The target is a bacterial TfoX N-terminal domain-containing protein; the sequence shown may be only one domain of it.

Target sequence: MVGRSEAENFLRDFAHWHCGVRLGYLFGRSALFANRRVFARVVSGRLECRVKRRPHDSKFHWMELCTTGSASQLQAVSDLERSARLVVSRCGNENV

Starting binder, a 94-residue minibinder: RARRRLPRYLRRALRRLRRLLRRLRRRRDYEEAREQPTRAEALLERIEADSAPSAAAFDRLAGEFADMPDDDLDFLWEPFEEANRAYRRFVREQ

A model of the two together, with the target as the first chain:
Amino acid sequence: MVGRSEAENFLRDFAHWHCGVRLGYLFGRSALFANRRVFARVVSGRLECRVKRRPHDSKFHWMELCTTGSASQLQAVSDLERSARLVVSRCGNENV
Amino acid sequence: RARRRLPRYLRRALRRLRRLLRRLRRRRDYEEAREQPTRAEALLERIEADSAPSAAAFDRLAGEFADMPDDDLDFLWEPFEEANRAYRRFVREQ
Repeated sequence: MVGRSEAENFLRDFAHWHCGVRLGYLFGRSALFANRRVFARVVSGRLECRVKRRPHDSKFHWMELCTTGSASQLQAVSDLERSARLVVSRCGNENV
Repeated sequence: RARRRLPRYLRRALRRLRRLLRRLRRRRDYEEAREQPTRAEALLERIEADSAPSAAAFDRLAGEFADMPDDDLDFLWEPFEEANRAYRRFVREQ
């Protein structure tokens, strides 16, 4: 119970403090959505978020986040914030 | 006769989703000259035919949908949410 509860609680807390972010589900897994676009999920007790390795990549990747310890939690919050902005601004980054 | 793990309501939702994915692919594939099913389509086909698909198969499917372009995901939002609800019902009934 602890692993599931910890990761889901982290996502719930994030959604609580970030306007425009919603906690929901992605095929039975807890997930975060921004502007109806998924950017984070819990799979097998692991917390993951969507990232682009390069700003111009057309495809996102799942990156695992670590939440053990205060420093890792601060980094995870930063990564989630960046991920949320990426999925919301996807079309706006296609400047020529 | 092998057990059927997926009820009709879930299979219907997944089939609808697969058909719409195929429609999206057809609009793109003539630009890229690709005729093969996407990974998401292939996963759905396997899940629909499998008598006992695993949670891992659904996790892989979820990953494919999360990786879709945002315009495609917006187009598929309603059927995607229907499949999500059907899957939650299925898990609950186990």

Every structure and every effect described here is computed by a structural model; the effects are likely, but nobody has checked them by experiment.

Does N84I strengthen the binding of the starting design, the first incumbent, to the target?

Prediction: No, binding gets weaker, and the incumbent stays. N84 sits on the binder's helix 5, where its side chain hydrogen-bonds to the backbone of target Y25 and F27. The model finds no reliable placement for the I84 mutant. A likely reason is that isoleucine's purely hydrocarbon side chain cannot make those hydrogen bonds.

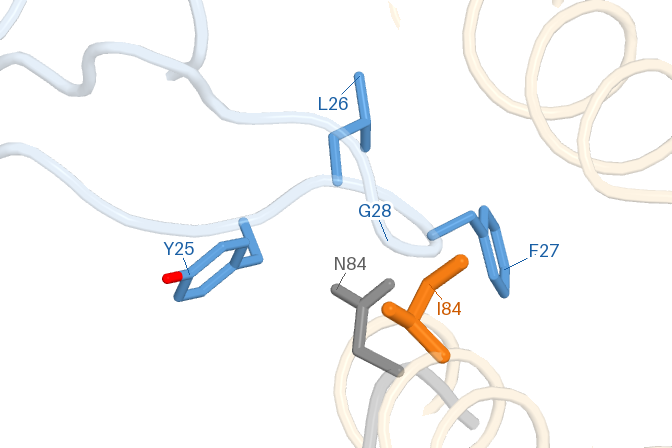
Close-up of N84I, laid onto the earlier design's pose, with the old side chain in gray, the new one in orange and target residues Y25, L26, F27 and G28 in blue. Each close-up shows one of several predicted models, with close polar atoms joined by dashes; some don't hold up in repeat predictions, and the text doesn't count them.

Pick the right word for the L61V mutant's binding: stronger or weaker?

Prediction: Weaker, so L61 is kept. This helix 4 leucine rests against target F27 in the incumbent. With valine, the model no longer settles on a dependable pose. Valine is just as greasy but smaller, so it probably covers less of the F27 ring.

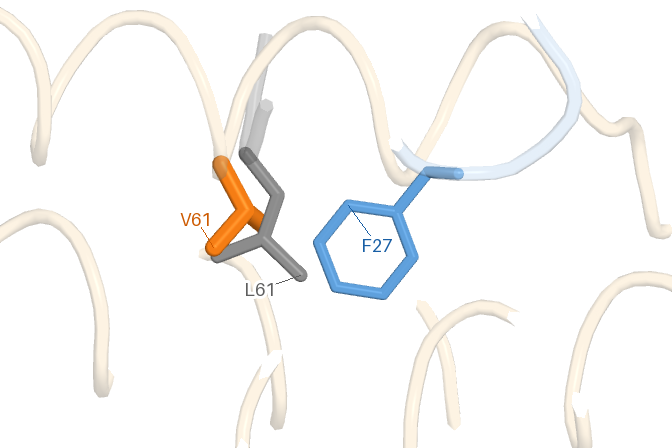
Close-up of L61V, laid onto the earlier design's pose, with target residue F27.

Does L73F hurt or help the binder's binding to the target?

Prediction: It helps, by a large margin, and L73F joins the incumbent. L73, on helix 5, has no steady contact with the target, whereas F73 packs against target F33. Nearby, A62 gains contact with target R29, F65 with F27, and the backbone of D59 hydrogen-bonds to R29; Y87 loses its contact with G28. The larger aromatic ring probably reaches a surface that leucine leaves uncovered.

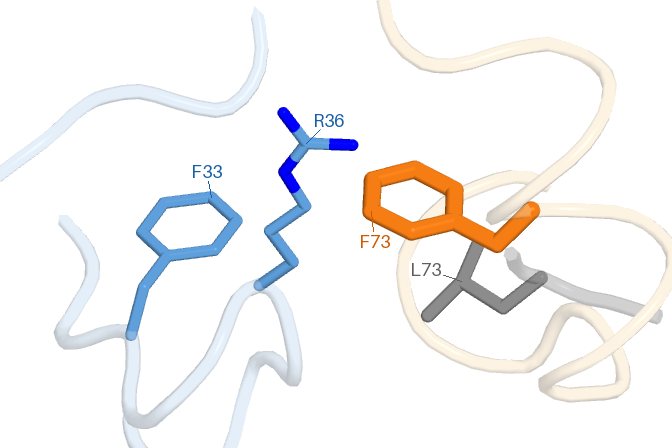
Close-up of L73F, with target residues F33 and R36.

Would the A62W mutant bind the target less well than the incumbent?

Prediction: Yes, far less well, and the substitution is dropped. A62 is a small helix 4 residue tucked against target L26 and R29. Tryptophan leaves the model without a trustworthy pose. The likely problem is size: a bulky ring system in a place that alanine fills closely.

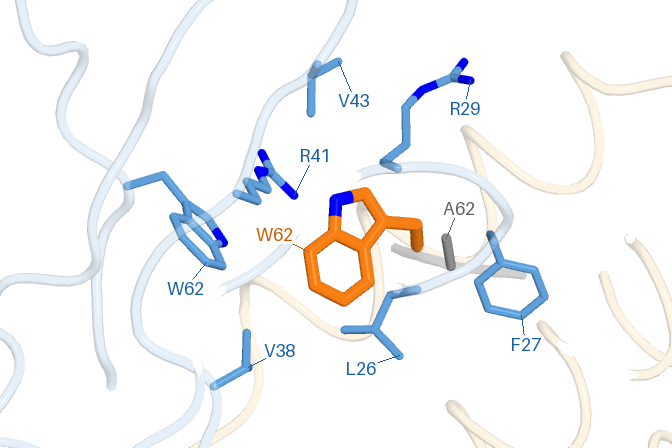
Close-up of A62W, with target residues L26, F27, R29, V38, R41, V43 and W62.

Does A83V strengthen the binding of the binder to the target?

Prediction: No, binding gets much weaker, and A83 stays. On helix 5, both A83 and V83 touch target F27, but the whole pose shifts with valine. F58 and A62 gain contact with F27, and N84 with L26, while F65 leaves F27 and both A62 and the backbone of D59 lose their contacts with R29. Valine's extra bulk may push the helix out of its preferred position.

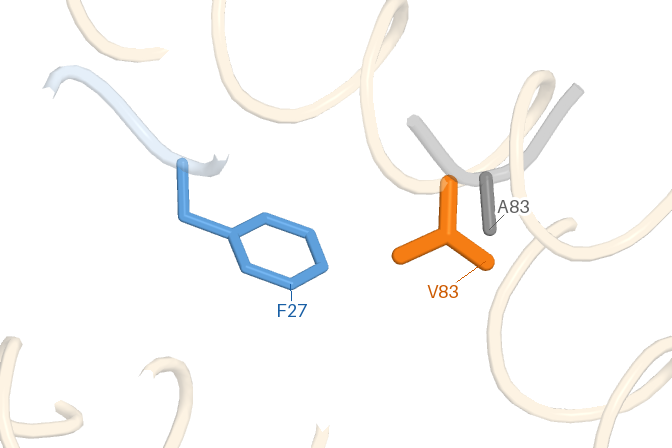
Close-up of A83V, with the old binder laid onto the new pose, and target residue F27.

Pick the right word for the F58Y mutant's binding: stronger or weaker?

Prediction: Weaker, by a large margin, so the incumbent is unchanged. F58 lies on helix 4 and makes only light contact with target F27. With Y58 the model offers no firm pose. Tyrosine adds a polar hydroxyl to a greasy neighborhood, but so slight an original contact does not explain so large a loss.

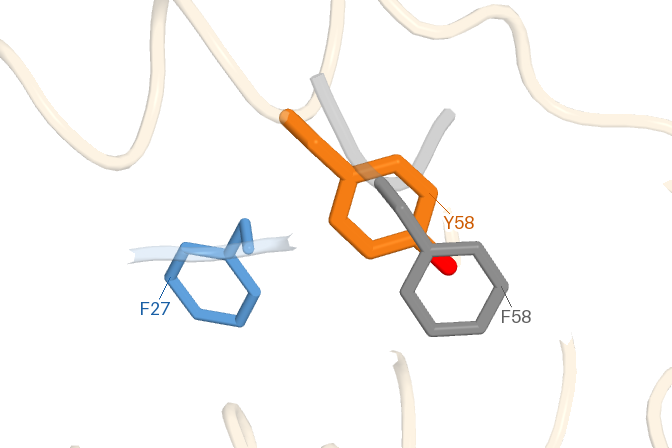
Close-up of F58Y, with target residue F27.

Does W77D hurt or help the binder's binding to the target?

Prediction: It hurts badly, and W77 remains. This helix 5 tryptophan covers target F33 and R36. Once it becomes aspartate, the model cannot place the binder with any assurance. The likely cost is the broad aromatic surface, which a small charged side chain cannot replace, even with an arginine close by.

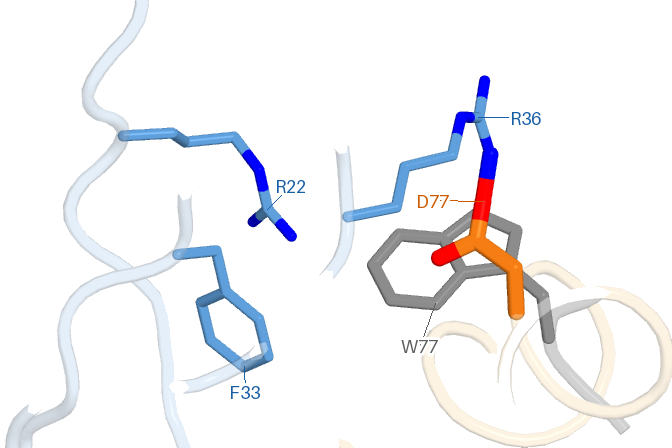
Close-up of W77D, with target residues R22, F33 and R36.

Would the E81D mutant bind the target less well than the incumbent?

Prediction: Yes, less well, and E81 is retained. From helix 5, E81 forms a salt bridge with target R22; D81 has no lasting contact with the target. The charge is the same but the side chain is shorter, so aspartate probably falls short of the arginine.

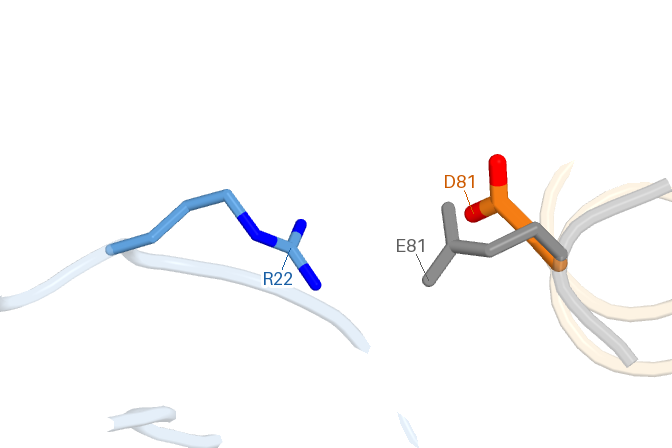
Close-up of E81D, with target residue R22.

Does A66N strengthen the binding of the binder to the target?

Prediction: No, binding stays about the same, and A66 is kept. On helix 4, the backbone of A66 hydrogen-bonds to target R50. In the mutant the pose shifts: the backbone of N66 bonds to R37 instead, while its side chain packs on R37 and V38 and hydrogen-bonds to the backbone of V38. Elsewhere, D59, A62 and F65 lose contacts, and R39 ends up near the like-charged K59. These losses may offset the gains.

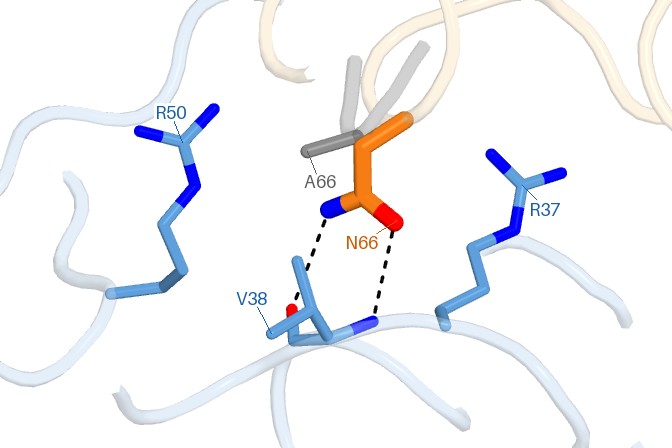
Close-up of A66N, with the old binder laid onto the new pose, and target residues R37, V38 and R50.

Pick the right word for the A62E mutant's binding: stronger or weaker?

Prediction: Weaker, again by a large margin, so A62 stays. The alanine's neighbors are still target L26 and R29. Glutamate could in principle pair with R29, yet the model finds no convincing pose. As with tryptophan at this position, a side chain much larger than alanine probably does not fit.

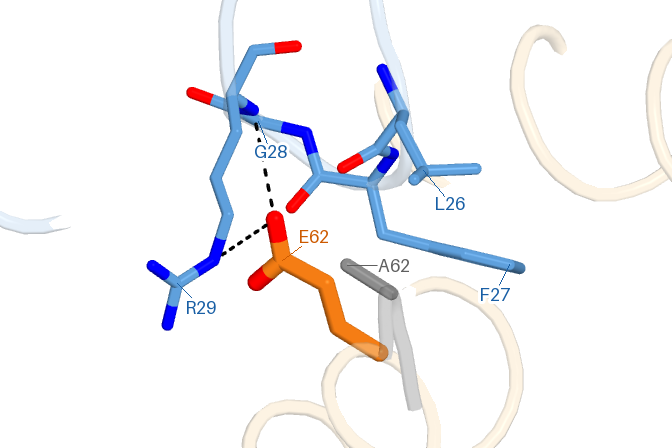
Close-up of A62E, with target residues L26, F27, G28 and R29.

Does L61H hurt or help the binder's binding to the target?

Prediction: It hurts, severely, and leucine holds its place. L61 packs on target F27, and the histidine mutant has no clear pose. Histidine is more polar than leucine, which probably suits a greasy contact poorly. Valine, greasy but smaller, also falls behind here, though by less.

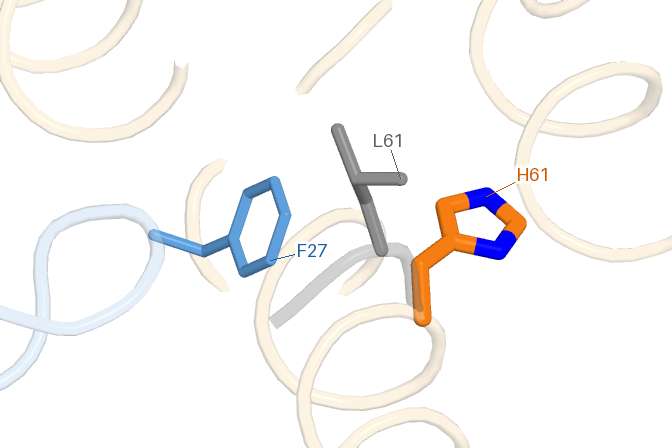
Close-up of L61H, with target residue F27.

Would the D67R mutant bind the target less well than the incumbent?

Prediction: Yes, far less well, and D67 is kept. D67, on helix 4, hydrogen-bonds to target W62. R67 only grazes F60, the pose shifts, and F73 loses its packing on F33. Swapping a negative charge for a positive one probably brings repulsion on a target surface rich in arginine.

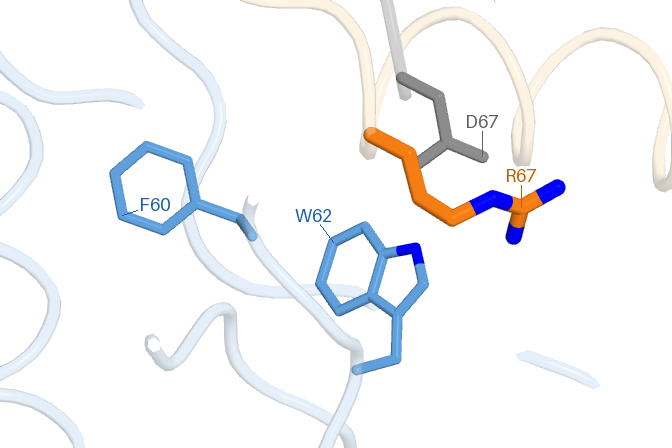
Close-up of D67R, with target residues F60 and W62.

Does G63D strengthen the binding of the binder to the target?

Prediction: Yes, it strengthens binding, and G63D joins L73F in the incumbent. G63, on helix 4, makes only slight contact with target R29. D63 forms salt bridges with R29 and R41, while D67 gains one with R50. The new negative charge among arginines is the likely reason.

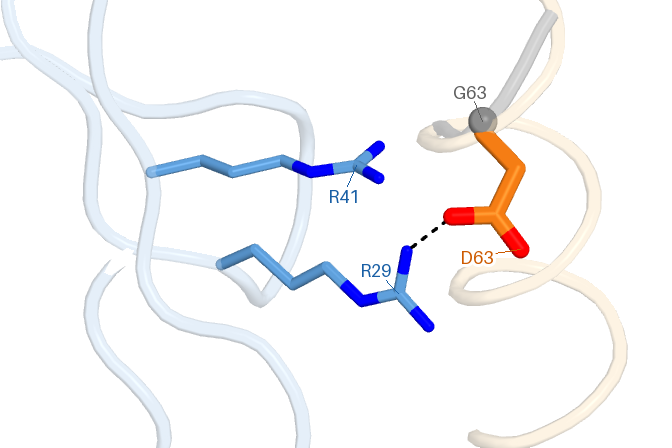
Close-up of G63D, with target residues R29 and R41.

Pick the right word for the F80I mutant's binding: stronger or weaker?

Prediction: Weaker, so F80 stays. This helix 5 phenylalanine packs on target L26 and F27, but I80 keeps no steady contact with the target. F73 also loses F33, and D67 its salt bridge with R50. Isoleucine is greasy too, so the missing aromatic ring is the probable cause.

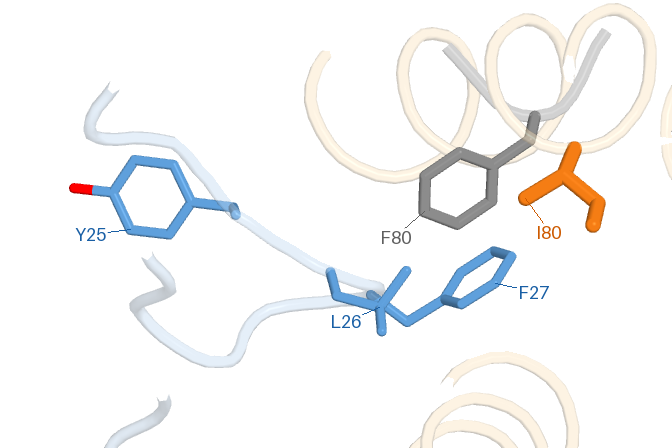
Close-up of F80I, with target residues Y25, L26 and F27.

Does A66Q hurt or help the binder's binding to the target?

Prediction: It helps, and A66Q becomes the third substitution in the incumbent. The pose shifts, and the A66 backbone's hydrogen bond to target R50 gives way to one from the Q66 backbone to R37. The Q66 side chain packs on V38 and hydrogen-bonds to its backbone. D63 now bridges to R50 and hydrogen-bonds to W62, but gives up R29. The longer, polar side chain probably helps by reaching V38.

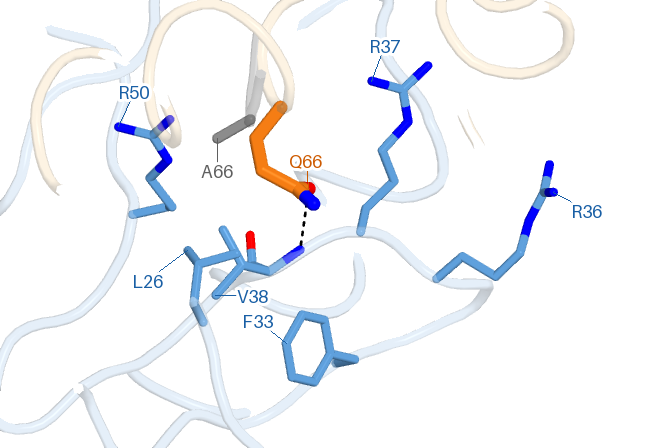
Close-up of A66Q, with the old binder laid onto the new pose, and target residues L26, F33, R36, R37, V38 and R50.

Would the Q66M mutant bind the target less well than the incumbent?

Prediction: No, about as well, so Q66 is kept. M66 loses the side-chain hydrogen bond to the backbone of target V38, but packs on L26, F33, R37 and V38, and its backbone still bonds to R37. Wider greasy contact probably makes up for the lost hydrogen bond.

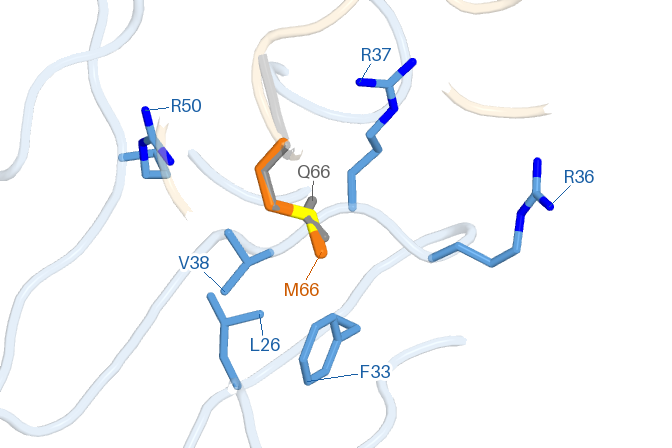
Close-up of Q66M, with target residues L26, F33, R36, R37, V38 and R50.

The best design overall is therefore the starting binder with L73F, G63D and A66Q, and its predicted binding is far stronger than the start's.

Final binder: RARRRLPRYLRRALRRLRRLLRRLRRRRDYEEAREQPTRAEALLERIEADSAPSAAAFDRLADEFQDMPDDDFDFLWEPFEEANRAYRRFVREQ

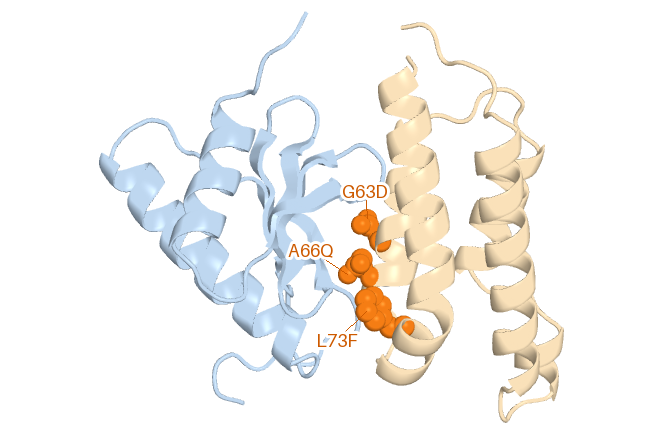
The whole final complex, with the target in pale blue, the binder in pale orange and the side chains that differ from the start as orange spheres.

What does this target want from a binder? The predictions favor two helices that pair greasy contacts with negative charge. Around target L26 and F27, they favor leucine at 61 and phenylalanine at 58 and 80, with alanine at 62 and 83, where every larger side chain tried does much worse. N84 is best left as a side chain that can hydrogen-bond to the target's backbone.

Further along helix 5, aromatic residues at 73 and 77 suit the surface around F33, R36 and R37. Against the target's many arginines, acids do well: D63 and D67 in the final design, with D59, D70 and D74 also forming salt bridges there. Length matters too, since E81 outperforms aspartate. Position 66 is more forgiving: glutamine and methionine come out about equal, and both reach V38.

The things to avoid are bulk at 62 or 83, polar substitutions at 58 or 61, the loss of the aromatic ring at 77 or 80, and positive charge at 67.